Substitutions in a minibinder against a Flavobacteriia anti-sigma factor antagonist

The target is an anti-sigma factor antagonist from Flavobacteriia.

Target sequence: MSFKFEITNNASALIFSIGGKINSSEDTEGLLTQLERELKNQKKQFLFEVSNLEYITSTGLNFFIRSLTRIRNAGGELVVCNMHGTVEKLFKISKLNEIFIICPTVEEGLIKINAQQA

Starting binder: SDEEIQEEARRIFAEVAEKLAVKNGMGPEEKAAFKKMMKGFADKVIRDHTPQEALTIAKQMLRLAN

Computed backbone of the complex, before any changes:
């Protein structure tokens, strides 16, 4: 399954629904470009919904860190939701699960992001 | 120098990968695959971040690996 993403605008956050496999930097280039545009448009609250993300490599790990860095440098926050399978295991053994805000569901992620808007 | 900062980050990422492999009880084949994955990750972080950002990420991961 090739990499794909879709964007949904929720009142509290911009949701990137990410699926497939991340095998190369070219896979994520479109998403990163769109992320930069949204940051320039003063969006600061982002949620990555990853229920359909089945596999990542070192390129995928870097994509997550790069996204987090860009968002936080702009004063925003990133929540990752619905992580499972081998991706979740990789985050846990690498301790990246302690660097990112990870929630089991989008609903919980939106609650987390809403609490930061107060 | 930027090069010295990047080399220190690379050294720390290698230390992180080793410590995490031990902490997670990996056998030799799993450890080799994990360290290869983490080296690829480190190389890309260094490529795609400023030297100081890469070093900061490496140090944060080392703290978590300890």
């Amino acid at each position: 399954m090739s990499f794909k993403f879709e964007i949904t605008n929720n009142a509290s956050a911009l949701i990137f629904s990410i699926g497939g496999k991340i095998n190369s930097s070219e896979d994520t280039e479109g998403l990163l470009t769109q992320l930069e545009r949204e940051l320039k448009n003063q969006k600061k609250q982002f949620l990555f919904e990853v229920s359909n993300l089945e596999y990542i490599t070192s390129t995928g790990l870097n994509f997550f860190i790069r996204s987090l860095t860009r968002i936080r440098n702009a004063g925003g926050e990133l929540v990752v939701c619905n992580m499972h399978g081998t991706v979740e295991k990789l985050f846990k053994i690498s301790k990246l699960n302690e660097i990112f805000i990870i929630c089991p569901t989008v609903e919980e992620g939106l609650i987390k992001i809403n609490a930061q808007q107060a | 120098s930027d090069e010295e900062i990047q080399e220190e980050a690379r050294r720390i990422f290698a230390e992180v990968a080793e410590k995490l492999a031990v902490k997670n009880g990996m056998g030799p084949e799993e450890k080799a695959a994990f360290k290869k994955m983490m080296k690829g990750f480190a190389d890309k972080v260094i490529r795609d971040h400023t030297p100081q950002e890469a070093l900061t990420i490496a140090k944060q991961m080392l703290r978590l690996a300890n």

Every structure and binding outcome here is a computed prediction, with no experimental measurement behind it.

The starting binder is the current lead, and its Phe34 rests against the target's Ile93. Does F34I reduce affinity for the target?

Prediction: Yes, affinity seems to drop sharply. The mutant has no reliable docked position. Isoleucine is still hydrophobic, but it may be too short or the wrong shape to replace the ring.

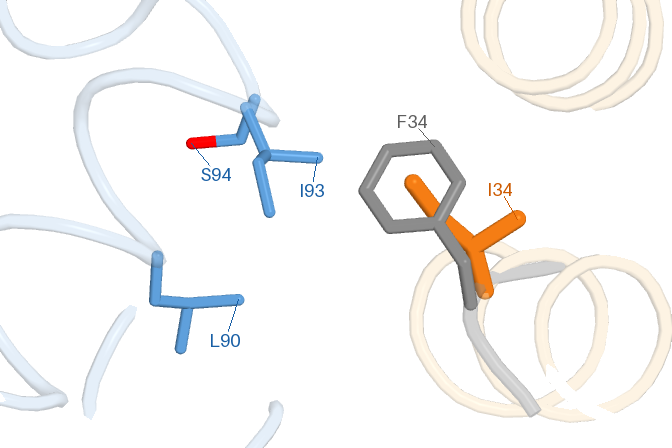
F34I near target Leu90, Ile93 and Ser94, with the old side chain gray, the new one orange and target residues blue. Each close-up shows one of several predicted models, with close polar atoms joined by dashes; the text follows the consensus of the predictions, so the two can differ.

Besides Phe34 on target Ile93, the binder's second helix has Gly40 and Val45, which graze target Ser58 and Asn62 respectively. Does a mutant with F34L, G40S and V45A outperform the current lead?

Prediction: No, it badly underperforms, and its placement is uncertain. Losing the ring is again a suspect, though the other substitutions may contribute.

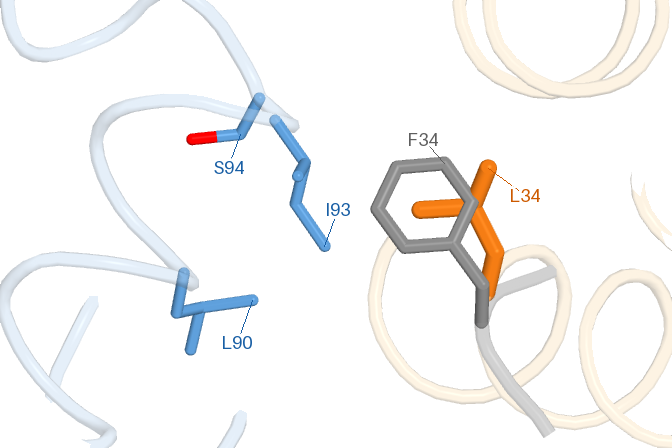
F34L overlaid on the lead's pose, near target Leu90, Ile93 and Ser94.

Binder Asn24 hydrogen-bonds to the backbone of target Ile93. Binder Asp48 bonds to target Asn62 and forms a salt bridge with Arg66, while binder Leu64 lies against target Lys95, Glu98 and Ile99. How does binding shift, if at all, with N24T, D48E and L64D?

Prediction: It shifts far downward, leaving no dependable complex. Aspartate near target Glu98 may be repelled, and both hydrogen bonds could suffer from altered side-chain reach.

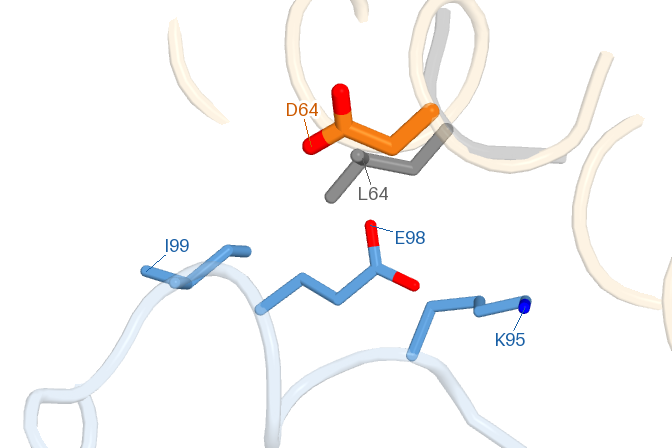
L64D overlaid on the lead's pose, near target Lys95, Glu98 and Ile99.

Binder Gln60 shares target Ile99 with Leu64, and Asn24 holds the target's Ile93 backbone. Is the combination N24I, Q60Y and L64H harmful or helpful?

Prediction: Very harmful, with no trustworthy arrangement of the chains. Isoleucine's side chain cannot hydrogen-bond, and two new rings may crowd target Ile99.

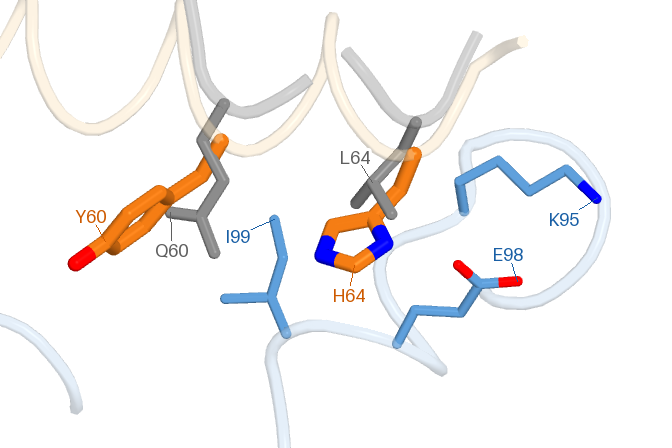
L64H and Q60Y near target Lys95, Glu98 and Ile99.

Binder Leu20 touches target Ser94, Lys23 sits against the like-charged target Lys95, and Gln60 meets target Ile99. If built, would a mutant with L20K, K23Q and Q60F beat the current lead?

Prediction: Probably not; it would fall far short. Its docking is unresolved. One positive charge leaves, but another arrives nearby in place of a hydrophobic contact, which may cancel any benefit.

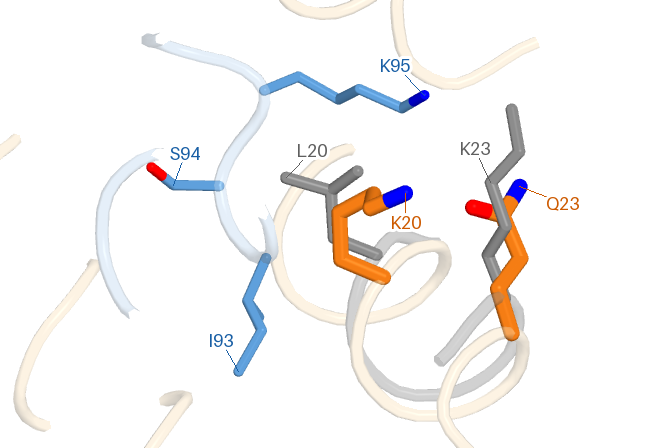
L20K and K23Q near target Ile93, Ser94 and Lys95.

Binder Phe41 spans target Ser58, Leu61, Asn62 and Ile65, while Lys23 and Gln60 touch target Lys95 and Ile99. What is the binding consequence of K23Y, F41V and Q60N?

Prediction: Greatly reduced binding, without a credible pose. Valine probably cannot cover the ring's broad footprint, although that substitution is not isolated.

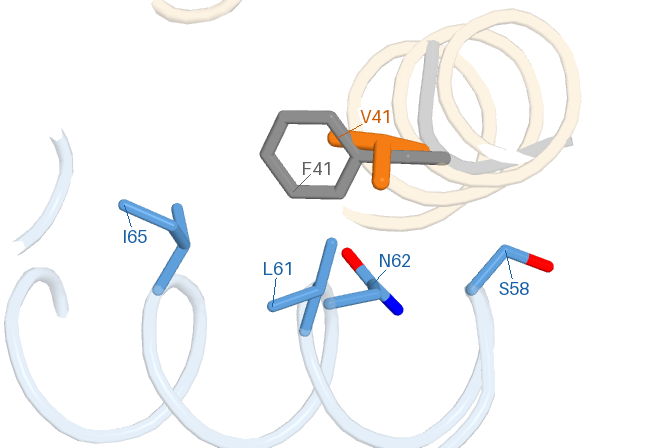
F41V overlaid on the lead's pose, near target Ser58, Leu61, Asn62 and Ile65.

Binder Met37 lies on target Ser58 and Leu61, Lys44 hydrogen-bonds to that serine, and Lys23 neighbors target Lys95. Do K23R, M37E and K44R reduce affinity?

Prediction: Yes, affinity seems to fall steeply, and no clear complex emerges. Glutamate would put a charge against hydrophobic target Leu61, while Arg23 would preserve the repulsion.

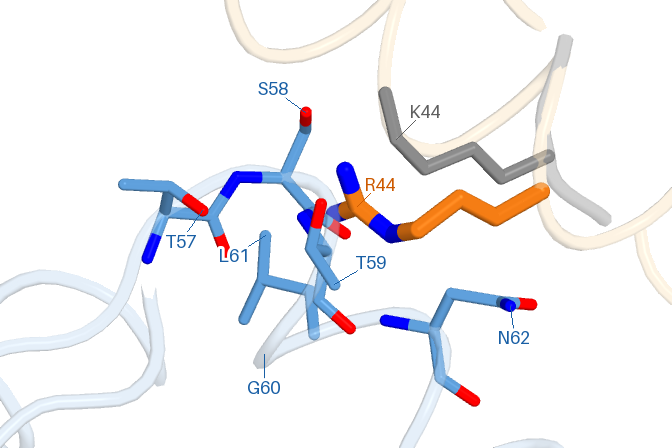
K44R overlaid on the lead's pose, near target Thr57, Ser58, Thr59, Gly60, Leu61 and Asn62.

In the binder's loop, His49 touches target Arg66 and hydrogen-bonds to Thr69. Asn24 bonds to target Ile93, and Met37 covers target Ser58 and Leu61. Does a mutant with N24A, M37F and H49T outperform the current lead?

Prediction: No, it does much worse and cannot be placed reliably. Alanine gives up a hydrogen bond, and a rigid ring may fit poorly where flexible methionine sat.

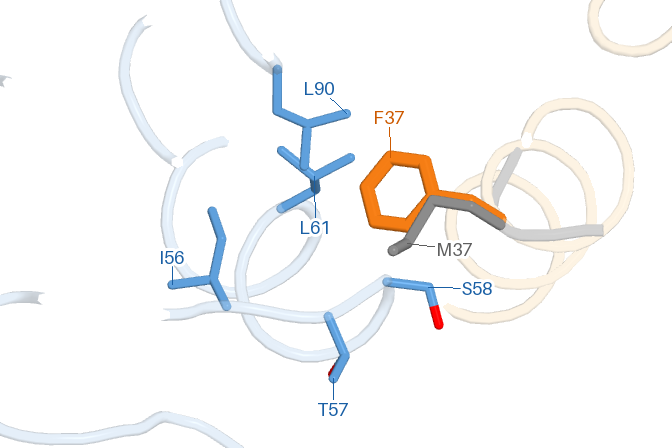
M37F overlaid on the lead's pose, near target Ile56, Thr57, Ser58, Leu61 and Leu90.

Consider binder His49 alone, with its contacts to target Arg66 and Thr69. How does binding shift with H49V?

Prediction: It shifts upward, and this mutant becomes the current lead. Valine only brushes target Ile65 and Thr69, but binder Val45 now settles against Ile65. Closer hydrophobic packing may outweigh the lost hydrogen bond.

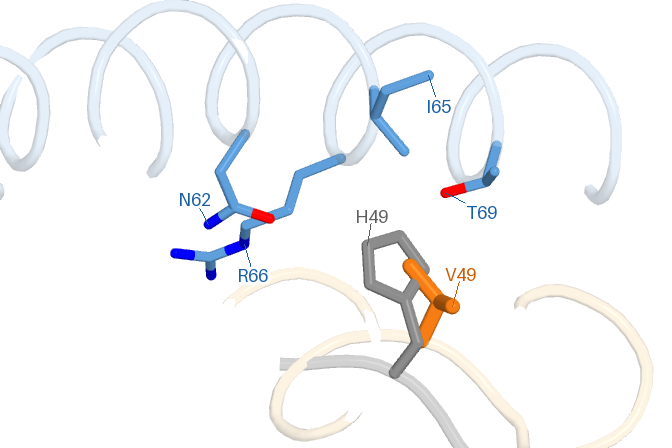
H49V near target Asn62, Ile65, Arg66 and Thr69.

Binder Met37 now also reaches target Leu90. Asp48 retains its bonds to target Asn62 and Arg66, and Met61 touches target Leu96. Are M37L, D48W and M61F together harmful or helpful?

Prediction: Strongly harmful, leaving the binding mode uncertain. Tryptophan cannot form the salt bridge, and both methionine replacements are less adaptable in shape.

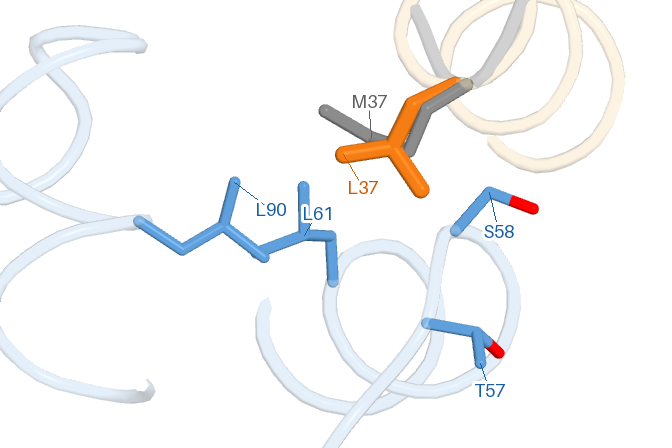
M37L overlaid on the lead's pose, near target Thr57, Ser58, Leu61 and Leu90.

Binder Phe34 still rests on target Ile93. Would an F34M mutant beat the current lead?

Prediction: Probably not; it would trail far behind, with no convincing docked structure. Methionine, like isoleucine, is nonpolar, so this position seems to need phenylalanine's particular shape.

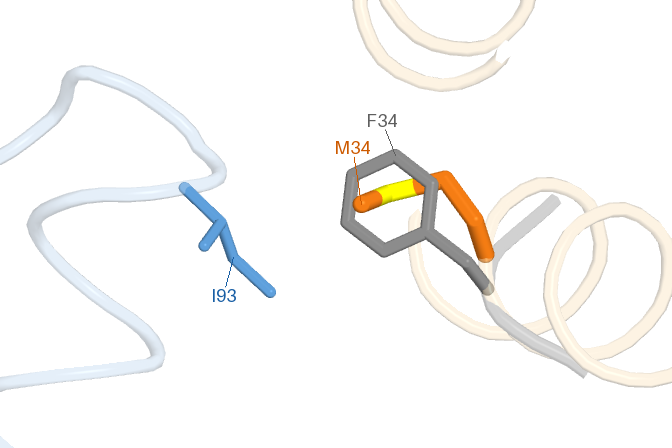
F34M overlaid on the lead's pose, beside target Ile93.

Binder Met37 and Phe41 both cover target Ser58 and Leu61, with Phe41 extending to Asn62, Ile65 and Leu96. Binder Lys44 bonds to target Ser58 and touches Thr59 and Asn62. What follows from M37I, F41L and K44F?

Prediction: Much weaker binding, with no settled pose. Reshaping three neighbors on one helix face probably spoils their joint fit.

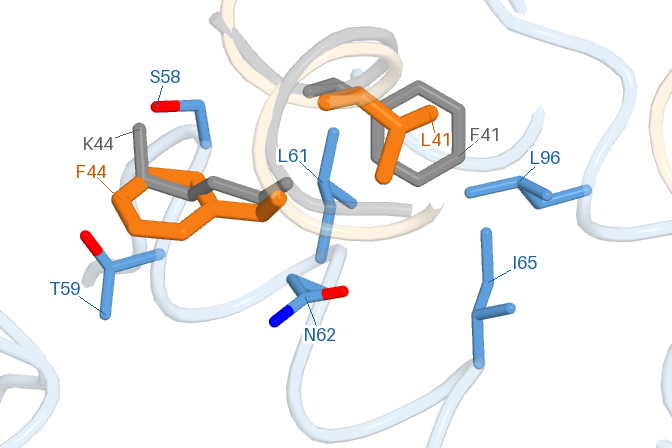
F41L and K44F near target Ser58, Thr59, Leu61, Asn62, Ile65 and Leu96.

Binder Gln60 lies against target Ile99. Does Q60L reduce affinity?

Prediction: Yes, affinity seems to decrease greatly. Leucine keeps the contact with target Ile99 and looks chemically suitable, so the contacts do not explain the loss.

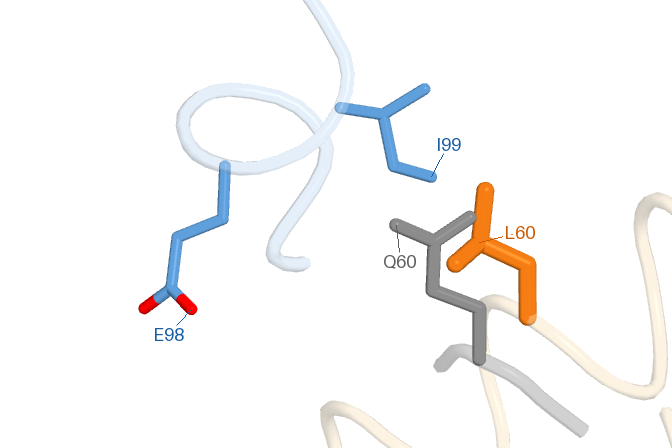
Q60L near target Glu98 and Ile99.

Binder Leu20 touches target Ser94 and Lys95, Phe34 meets target Ile93, and Phe41 covers the patch around target Leu61. Does a mutant with L20F, F34Y and F41Y outperform the current lead?

Prediction: No, it falls far below, and its docking is doubtful. Both aromatic rings survive, but their added hydroxyls may be costly to bury, or Phe20 may be too bulky.

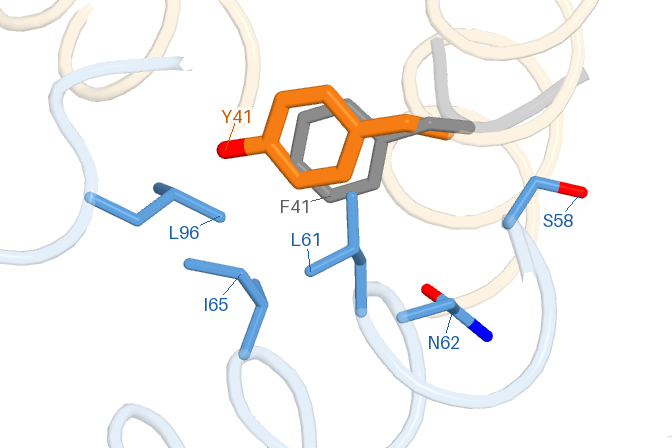
F41Y overlaid on the lead's pose, near target Ser58, Leu61, Asn62, Ile65 and Leu96.

Beside Phe41 and its broad patch, binder Val45 touches target Ile65 and hydrogen-bonds through its backbone to Asn62. Binder Leu64 meets target Lys95, Glu98 and Ile99. How does binding shift with F41M, V45I and L64F?

Prediction: It shifts steeply downward. Ile45 and Phe64 keep their predecessors' contacts, and binder Glu53 gains one with target Thr69, but Met41 holds only target Leu61. That shrunken footprint is the likeliest cause.

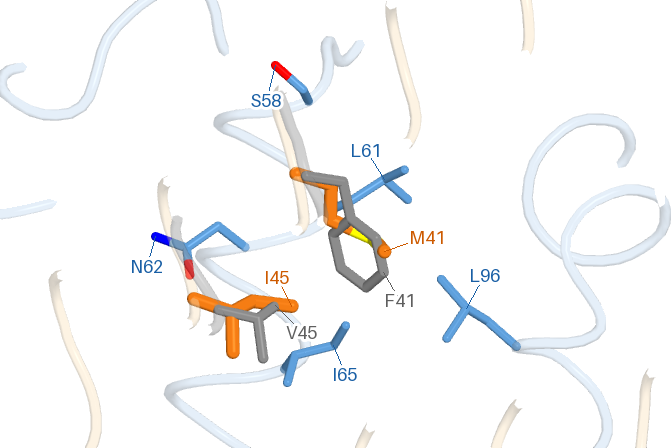
F41M and V45I near target Ser58, Leu61, Asn62, Ile65 and Leu96.

Binder Lys23 remains close to target Lys95, Val49 skims target Ile65 and Thr69, and Gln60 touches target Ile99. Is the combination K23L, V49L and Q60L harmful or helpful?

Prediction: Helpful, and all three pass into the current lead. Leu23 scarcely meets target Lys95, Leu49 lies against target Arg66 and Thr69, and Leu60 stays on target Ile99. Binder Glu53 gains target Thr69, while Val45 loses target Ile65. Since Q60L alone was unfavorable, relieved charge repulsion or Leu49's longer reach probably supplies the gain.

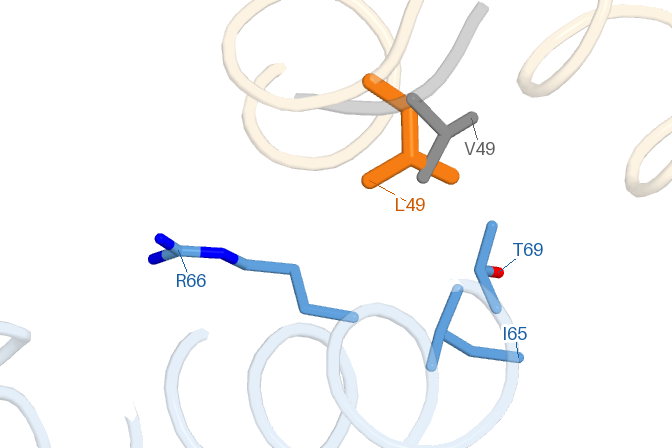
V49L near target Ile65, Arg66 and Thr69.

Binder Gly40 grazes target Ser58, Lys44 bonds to that serine and touches Thr59 and Asn62, and Ile57 rests on target Ile65. Would a mutant with G40D, K44L and I57L beat the current lead?

Prediction: Most likely, yes, and it takes over as the lead. Asp40 remains peripheral, Leu44 keeps the packing without the hydrogen bond, and Leu57 stays on target Ile65. Binder Leu49 moves from target Arg66 and Thr69 onto Ile65, while binder Arg47 approaches the like-charged target Arg66. Better nonpolar packing may explain the gain, but no single substitution can be credited.

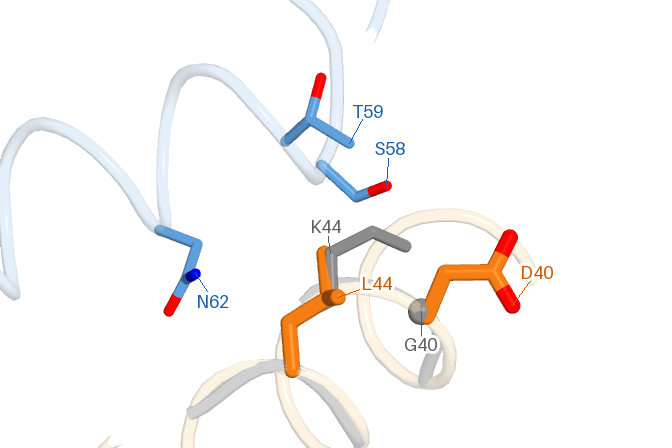
K44L and G40D near target Ser58, Thr59 and Asn62.

This mutant is the best design overall. It carries K23L, G40D, K44L, H49L, I57L and Q60L, has a confidently modelled interface, and is predicted to bind far better than the starting binder.

Final binder: SDEEIQEEARRIFAEVAEKLAVLNGMGPEEKAAFKKMMKDFADLVIRDLTPQEALTLAKLMLRLAN

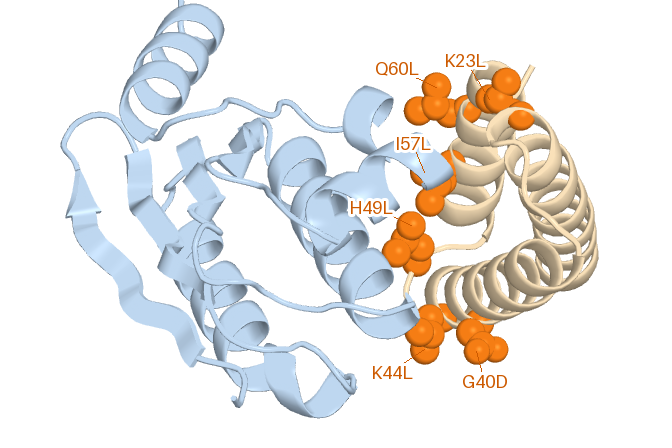
The final complex, with the target pale blue, the binder pale orange and the side chains that differ from the start as orange spheres.

For this target, the predictions favor a largely hydrophobic binder face: phenylalanine at 34 on target Ile93, phenylalanine at 41 across target Ser58, Leu61, Asn62 and Ile65, and methionine at 37 beside target Leu61 and Leu90. Leucines suit binder positions 44, 49 and 57 along the same target helix. Binder Leu20, Met61 and Leu64 cover the stretch from target Ser94 to Ile99, where Leu60 is favorable only as part of a combination. The best design also keeps binder Asn24 bonded to target Ile93's backbone and Asp48 paired with target Asn62 and Arg66.

The clearest thing to avoid is replacing binder Phe34 with an aliphatic side chain. On evidence from combined substitutions only, the predictions also discourage changing Phe41 or Met37, removing the polar anchors at 24 and 48, adding charge to hydrophobic contacts, and leaving a positive residue at 23 beside target Lys95.